# Side-chain replacements in a minibinder against bacterial adenylate kinase

Our target was a bacterial adenylate kinase: MYNKTLVILLSGKAGMGKTLAAKILKDCFISKNLNVINSSFATGAKEIAYKYIGWDGIKDEKGRKLLQILGTDVGRKYNPDCWVEYLLRTLENTSNFPYDVVIIDDWRFPNEFEYFKDEPLYNVVKVKILSREIKTYLNHDCGNHISENSLPEDKSYYNYTVFNDFIESNFLEKLAGLCDKLDSLQSKF

We started from this 94-residue minibinder: MAKKKLSKEERKELKKELSEELKESFKDMFKNLRKELEKGDLDPKQVIRIAAAMKDLGKERYKDALGEEPDDSLDDLYDEFKEEIEEEEEEEEQ

Here is the predicted structure of the unmutated complex.
């Protein structure tokens, strides 16, 4: 049992294996008899869509638009930290609370890290998942790709960078090593 | 979870600043919801329900920061917005 909650923030472009990385890390920390949860900052917008609006959960054009309105035009405009706060309140109400490790696989904005940086109950780790570039997003109207997140490109911003070569055993080995390293650092406190 | 220890004067100033920020942000959010209603991306029932959810989140933000309940100002803004939307819906049905 850790003295502080370890928050692992995973970033990276769509398709680079963030959800798989979160699963592998969770399994690795569980093997150490730690209490671990995988979660997402999108939880609040989705719950409002389901419970208040009656969204059917289908990410068609209307569903994506609804989530964009709730997440950005309403939520983050109102309070940049609202979805971080929502997630933490949600976790506090789960039967397994408190957690040793919280792994979040959709980190996109600097304030989501800054929220935890100076908090005495948390240690937060910035992780970037990279893989080979898949030819994707060159149809934006402005002519230049605009990043879908607000995080720096510079690797020095992140505590760790993990490359996914799409060979599962390699990716598993790298993430198991990261888990061992983080466990060692966290256990000293 | 852990609350900042603030002086009495710092708490008073935070209450004032946060209350004003919440009210301004709520009014701006209402403008965005009306734009989505006008575009047809949301209907009046959805707009009212989103506004209610965000009112609740705004009150939680106040409680997280100050450890006490906010006044009724967000509830009043929500009630006014809801009444305006419901009146506009009734006029459309006629």
């Amino acid at each position: 049992m850790y003295n502080k909650t370890l928050v692992i923030l995973l970033s990276g472009k769509a398709g680079m294996g963030k959800t798989l990385a979160a699963k592998i890390l969770k399994d690795c920390f569980i093997s150490k008899n730690l209490n671990v949860i995988n979660s997402s900052f999108a939880t609040g917008a989705k719950e409002i869509a389901y419970k208040y609006i009656g969204w059917d959960g289908i990410k068609d054009e209307k569903g994506r638009k609804l989530l964009q309105i709730l997440g950005t035009d309403v939520g983050r405009k109102y309070n940049p930290d609202c979805w971080v706060e929502y997630l933490l309140r949600t976790l506090e109400n789960t039967s397994n609370f408190p957690y040793d490790v919280v792994i979040i696989d959709d980190w996109r904005f600097p304030n989501e890290f800054e929220y935890f940086k100076d908090e005495p109950l948390y240690n937060v780790v910035k992780v970037k998942i990279l893989s080979r570039e898949i030819k994707t997003y060159l149809n934006h109207d402005c002519g230049n790709h605009i990043s879908e997140n607000s995080l720096p490109e510079d690797k020095s911003y992140y505590n760790y960078t993990v490359f996914n070569d799409f060979i599962e055993s390699n990716f598993l080995e790298k993430l198991a090593g990261l888990c061992d390293k983080l466990d060692s650092l966290q256990s000293k406190f | 979870m852990a609350k900042k220890k603030l002086s009495k004067e710092e708490r008073k100033e935070l209450k004032k600043e946060l209350s004003e920020e919440l009210k301004e942000s709520f009014k701006d959010m209402f403008k965005n919801l009306r734009k989505e209603l006008e575009k047809g991306d949301l209907d009046p029932k959805q707009v009212i329900r989103i506004a209610a959810a965000m009112k609740d989140l705004g009150k939680e933000r106040y409680k997280d920061a100050l450890g006490e309940e906010p006044d009724d100002s967000l509830d009043d803004l929500y009630d006014e917005f809801k009444e305006e939307i419901e009146e506009e819906e009734e006029e459309e049905e006629q």

All structures and binding changes here were predicted by computer, and none was measured at the bench.

## Leu22→Trp + Asp41→Gln

With Leu22→Trp + Asp41→Gln, predicted affinity fell sharply against the parent, our running best, which at this point was the starting design. Leu22, in the binder's first helix, had rested against target Tyr78, and Asp41, in the loop, against target Lys65. The mutant could not be placed reliably, so we could not tell whether the added bulk or the lost charge mattered.

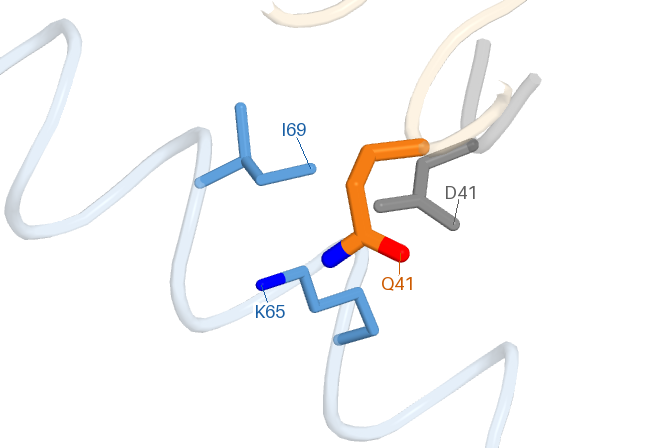
Asp41→Gln overlaid on the parent's pose near target Lys65 and Ile69, with the old side chain gray, the new one orange and target residues blue. Only one of the repeated predictions is pictured each time, with dashes for its possible hydrogen bonds; a bond that most other predictions lack is treated as absent in the text.

## Leu57→Lys

Leu57→Lys was predicted to weaken binding. From the binder's second helix, the leucine had met target Trp83 and Tyr86. The mutant's pose was uncertain, but a charged group among these aromatic rings would probably pay a price for shedding water.

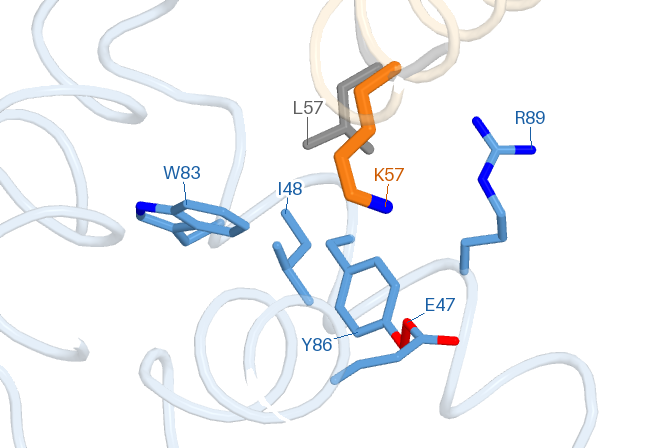
Leu57→Lys with target Glu47, Ile48, Trp83, Tyr86 and Arg89.

## Phe26→Ile + Gln46→Ser

Predicted binding was much weaker for Phe26→Ile + Gln46→Ser. In the parent, Phe26 in the first helix lay against target Tyr78, and Gln46 in the second against target Ile53. Shrinking both may have removed useful contact surface, though no dependable pose emerged to show it.

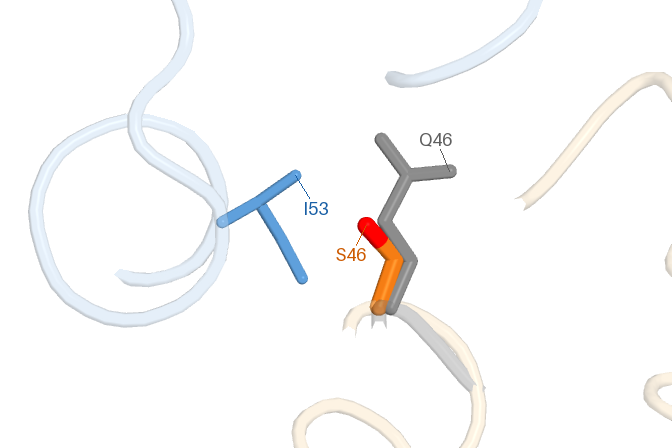
Gln46→Ser overlaid on the parent's pose beside target Ile53.

## Ser25→Met + Met54→Ile

The pair Ser25→Met + Met54→Ile was computed to be strongly unfavorable. Ser25 had touched target Tyr78 from the first helix, while Met54 reached target Val74 and Tyr78 from the second. The mutant's placement was unreliable; a longer side chain at 25 or a stiffer, branched one at 54 might have fitted poorly around that ring.

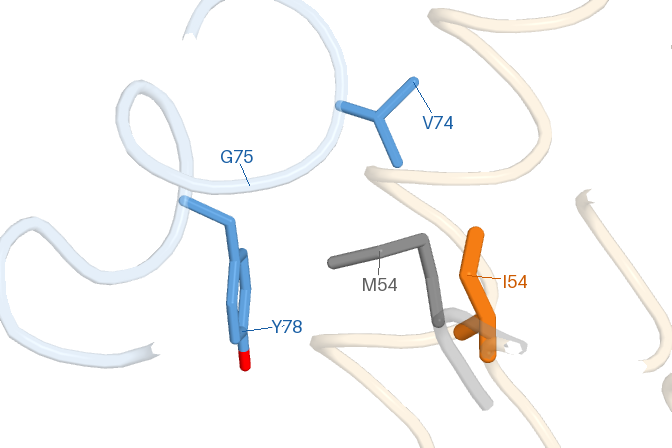
Met54→Ile with target Val74, Gly75 and Tyr78.

## Phe26→Ile

On its own, Phe26→Ile lowered predicted affinity. Isoleucine still contacted target Tyr78, so the broad aromatic face of phenylalanine may simply have suited it better. The drop was smaller than when serine was also present at binder position 46, suggesting that Gln46→Ser had added a cost.

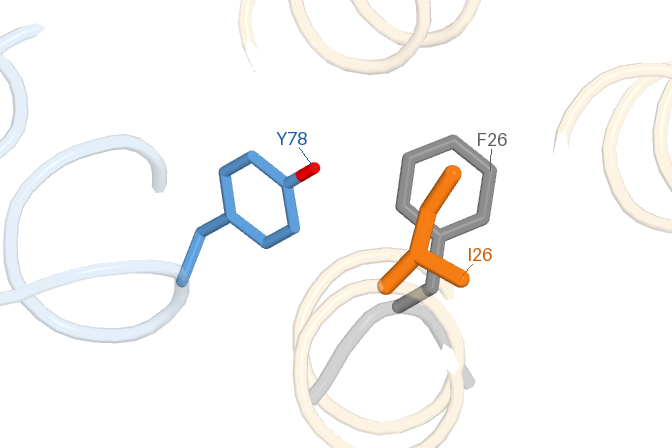
Phe26→Ile beside target Tyr78.

## Ser25→Gly + Glu36→Thr

Predicted affinity rose sharply with Ser25→Gly + Glu36→Thr, and this mutant became the parent. Glu36, in the first helix, had touched target Ile69 but held its negative charge near target Asp73. Threonine kept the contact without the like charge, a plausible benefit. Gly25 only grazed target Lys77 and Tyr78.

Binder Asp28 now leaned on target Lys77 and binder Asn32 on target Asp73, while binder Leu42 drew back from target Ile69. Neither replacement could be credited separately.

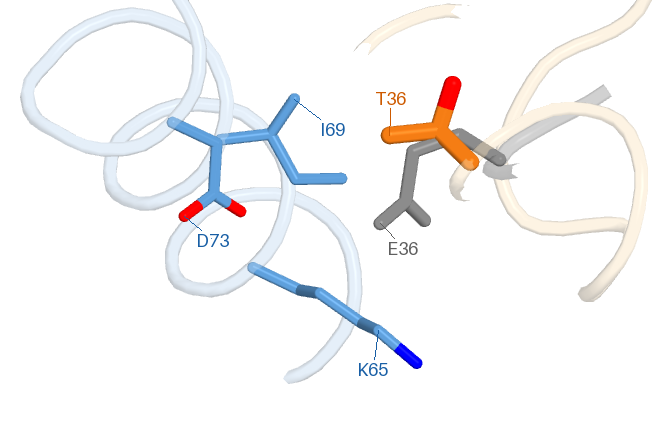
Glu36→Thr with target Lys65, Ile69 and Asp73.

## Asn32→Arg + Arg49→Gln

Asn32→Arg + Arg49→Gln was predicted to weaken binding greatly. Asn32, in the first helix, had hydrogen-bonded to the backbone of target Asp73. Arginine lost that bond and lay against target Lys77, another positive residue. In the second helix, Gln49 kept its contact with target Tyr52 and added a hydrogen bond to its backbone. The losses, which included a bond from the backbone of binder Gly58 to target Tyr78, may have outweighed the gains.

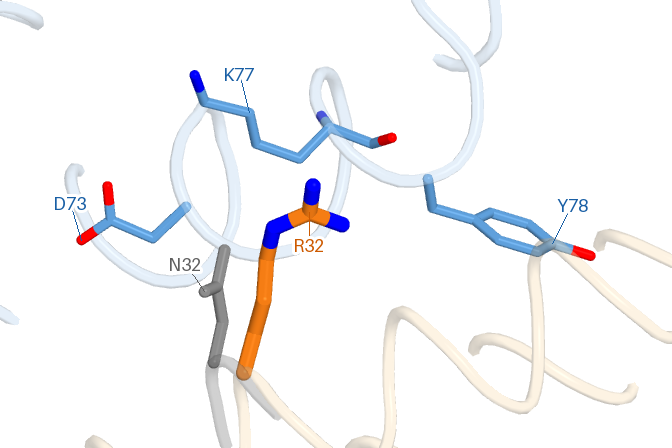
Asn32→Arg with target Asp73, Lys77 and Tyr78.

## Leu42→Gly + Leu57→Val

Leu42→Gly + Leu57→Val brought a large fall in predicted affinity. Leu42, in the loop, had only brushed target Leu66 and Ile69, whereas Leu57 sat against target Tyr86. No trustworthy pose was found. Valine may have been too short to reach the ring, or glycine may have loosened the loop.

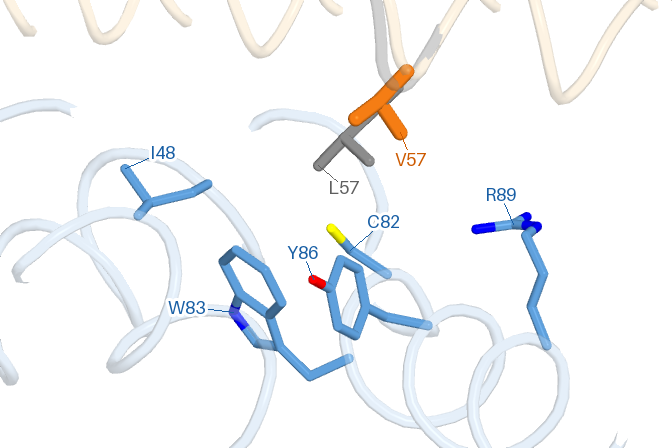
Leu57→Val overlaid on the parent's pose among target Ile48, Cys82, Trp83, Tyr86 and Arg89.

## Asp28→Lys + Asp41→His

For Asp28→Lys + Asp41→His, predicted binding was far weaker. Asp28, in the first helix, had contacted target Lys77, and Asp41 had formed a salt bridge with target Lys65 while touching target Ile69. The mutant's position was uncertain, but removing two acids that faced lysines, and making one of them positive, probably spoiled the charge match.

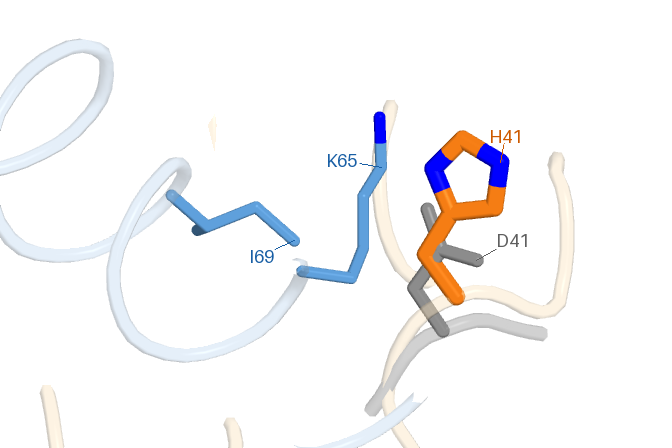
Asp41→His with target Lys65 and Ile69.

## Thr36→Tyr + Arg49→Gly

Thr36→Tyr + Arg49→Gly was computed to be favorable and gave us a new parent. Threonine had contacted only target Ile69; tyrosine spanned Ile69 and Asp73 and hydrogen-bonded to the latter. A neutral donor on a ring plausibly suited this mixed hydrophobic and acidic patch. Gly49 gave up the arginine's close contact with target Tyr52 and merely skimmed it and target Ile53.

Binder Asp28 and the backbone of binder Met29 gained hydrogen bonds to target Tyr78. Binder Phe26 left that ring, Asp28 left target Lys77, and binder Asn32 lost its bond to the backbone of target Asp73. We could not assign the gain to either replacement.

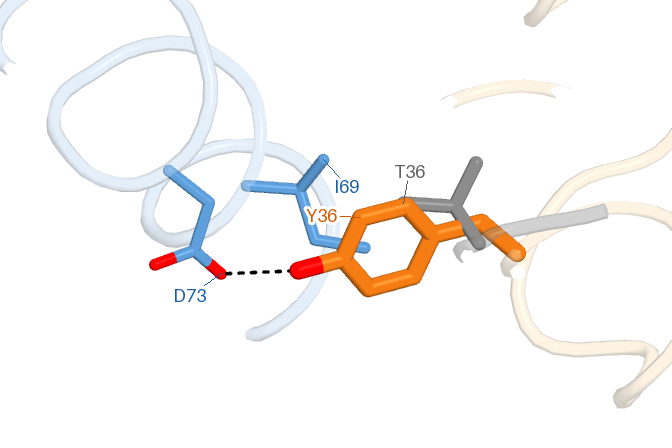
Thr36→Tyr with target Ile69 and Asp73.

## Met29→Ala + Ala52→Glu

Predicted affinity dropped steeply with Met29→Ala + Ala52→Glu. Met29, in the first helix, had covered target Val74 and Tyr78, but alanine made no lasting contact, and binder Asp28 and Asn32 lost hydrogen bonds to Tyr78. Glu52, in the second helix, still touched target Tyr52. The lost hydrophobic cover was a likely cause, though the new charge could also have contributed.

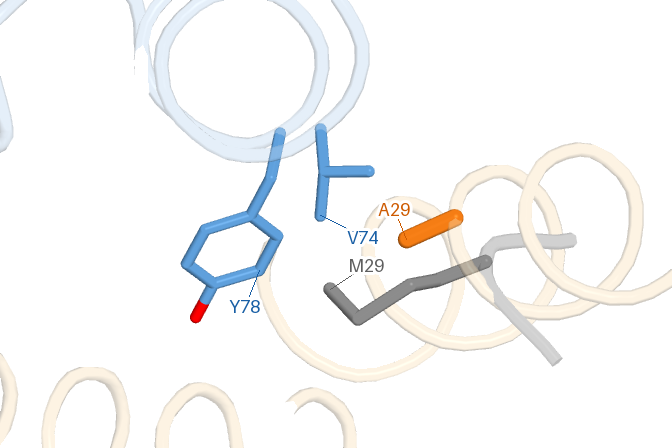
Met29→Ala with target Val74 and Tyr78.

## Glu60→Ala

Glu60→Ala was predicted to strengthen binding, and we carried it forward. In the second helix, the glutamate had formed a salt bridge with target Arg89; alanine touched the arginine without one. The contacts did not explain the gain, although exposed salt bridges often contribute little once the costs of shedding water and fixing a flexible side chain are paid.

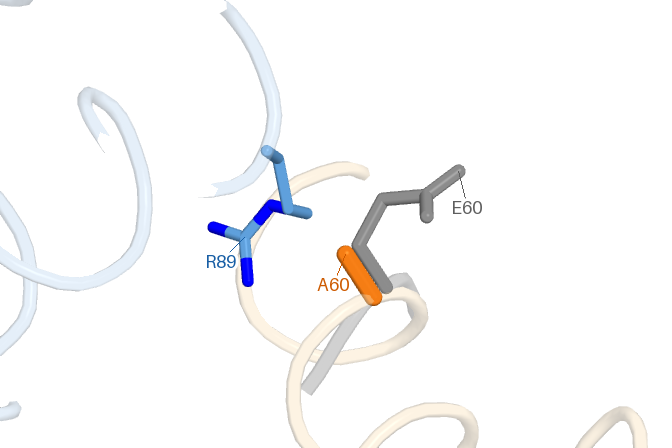
Glu60→Ala beside target Arg89.

## Gly25→Val + Gly49→Met

The combination Gly25→Val + Gly49→Met was computed to be highly unfavorable. Where the glycines had scarcely reached the target, valine now pressed on target Tyr78 and methionine on target Tyr52 and Ile53. However, binder Ile50 lost target Leu70, and binder Ala52 and Asp56 lost target Tyr52. The added bulk may have pushed neighboring residues away from their partners.

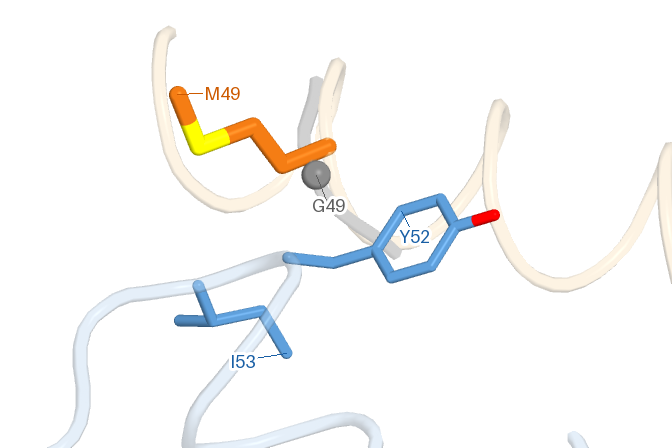
Gly49→Met with target Tyr52 and Ile53.

## Leu33→Gly + Arg61→Gln

Predicted binding weakened markedly with Leu33→Gly + Arg61→Gln. Leu33's faint contact with target Val74 disappeared, while Gln61, in the second helix, touched target Asn79 as arginine had. Binder Met29, Tyr36 and Asp41 lost contacts with target Val74, Asp73 and Lys65, respectively. Glycine may have unsettled the first helix, but its effect was not isolated.

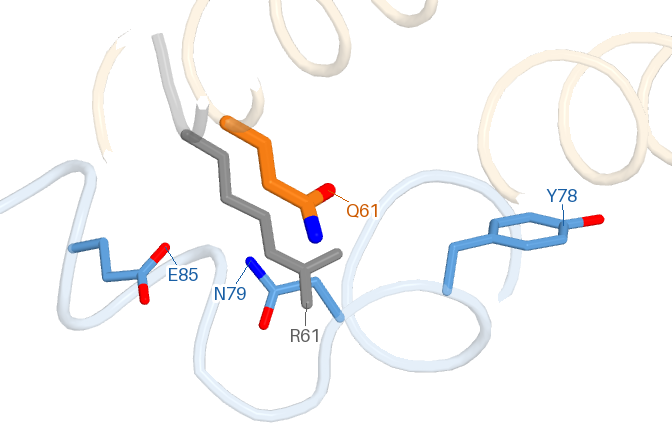
Arg61→Gln with target Tyr78, Asn79 and Glu85.

## Ile50→Tyr

Predicted affinity fell with Ile50→Tyr. At this second-helix position, tyrosine kept the isoleucine's contacts with target Ile53 and Leu70 and added a hydrogen bond to the backbone of target Leu66. The contacts alone did not account for the loss; perhaps the large, polar-tipped ring fitted this aliphatic patch less well.

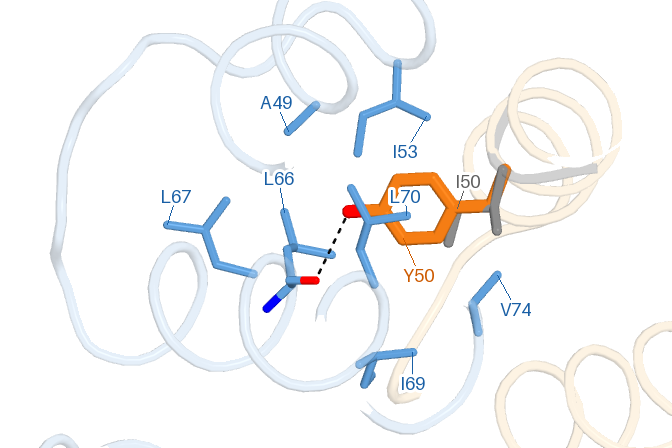
Ile50→Tyr with target Ala49, Ile53, Leu66, Leu67, Ile69, Leu70 and Val74.

## The final design

The best design carried Ser25→Gly + Glu36→Tyr + Arg49→Gly + Glu60→Ala. Its predicted binding was much stronger than that of the start, and its interface was modelled with confidence.

Its sequence was: MAKKKLSKEERKELKKELSEELKEGFKDMFKNLRKYLEKGDLDPKQVIGIAAAMKDLGKARYKDALGEEPDDSLDDLYDEFKEEIEEEEEEEEQ

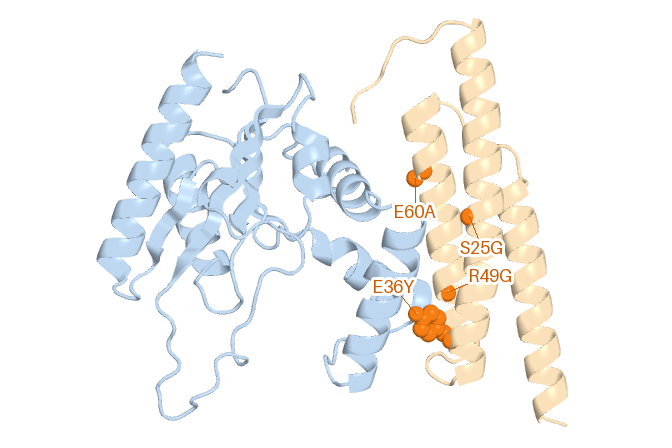
The final complex, with the target pale blue, the binder pale orange and side chains that differ from the start as orange spheres.

## What this target wants from a binder

The predictions favored two helices presenting hydrophobic side chains to a largely helical site. Binder Met29 and Met54 covered target Val74, Ile50 met target Ile53 and Leu70, and Ala53 and Leu57 shared target Ile48, with Leu57 also reaching target Trp83 and Tyr86. Single replacements supported isoleucine over tyrosine at 50, leucine over lysine at 57, alanine over glutamate at 60 and, in the starting design, phenylalanine over isoleucine at 26.

Around these, the favored design had well-matched polar groups: binder Tyr36 and Asn32 bonded to target Asp73, binder Asp56 to target Tyr52, and binder Asp41 and Asp64 paired with target Lys65 and Arg89. Glycine at binder positions 25 and 49 featured in favorable mutants, though only alongside changes at 36.

With the caution that paired replacements left causes uncertain, the predictions argued against an acid facing target Asp73, a positive side chain facing target Lys77, bulk at binder positions 25 and 49, and trimming binder Met29 or Leu33. An extra hydrogen bond or salt bridge did not by itself ensure stronger predicted binding.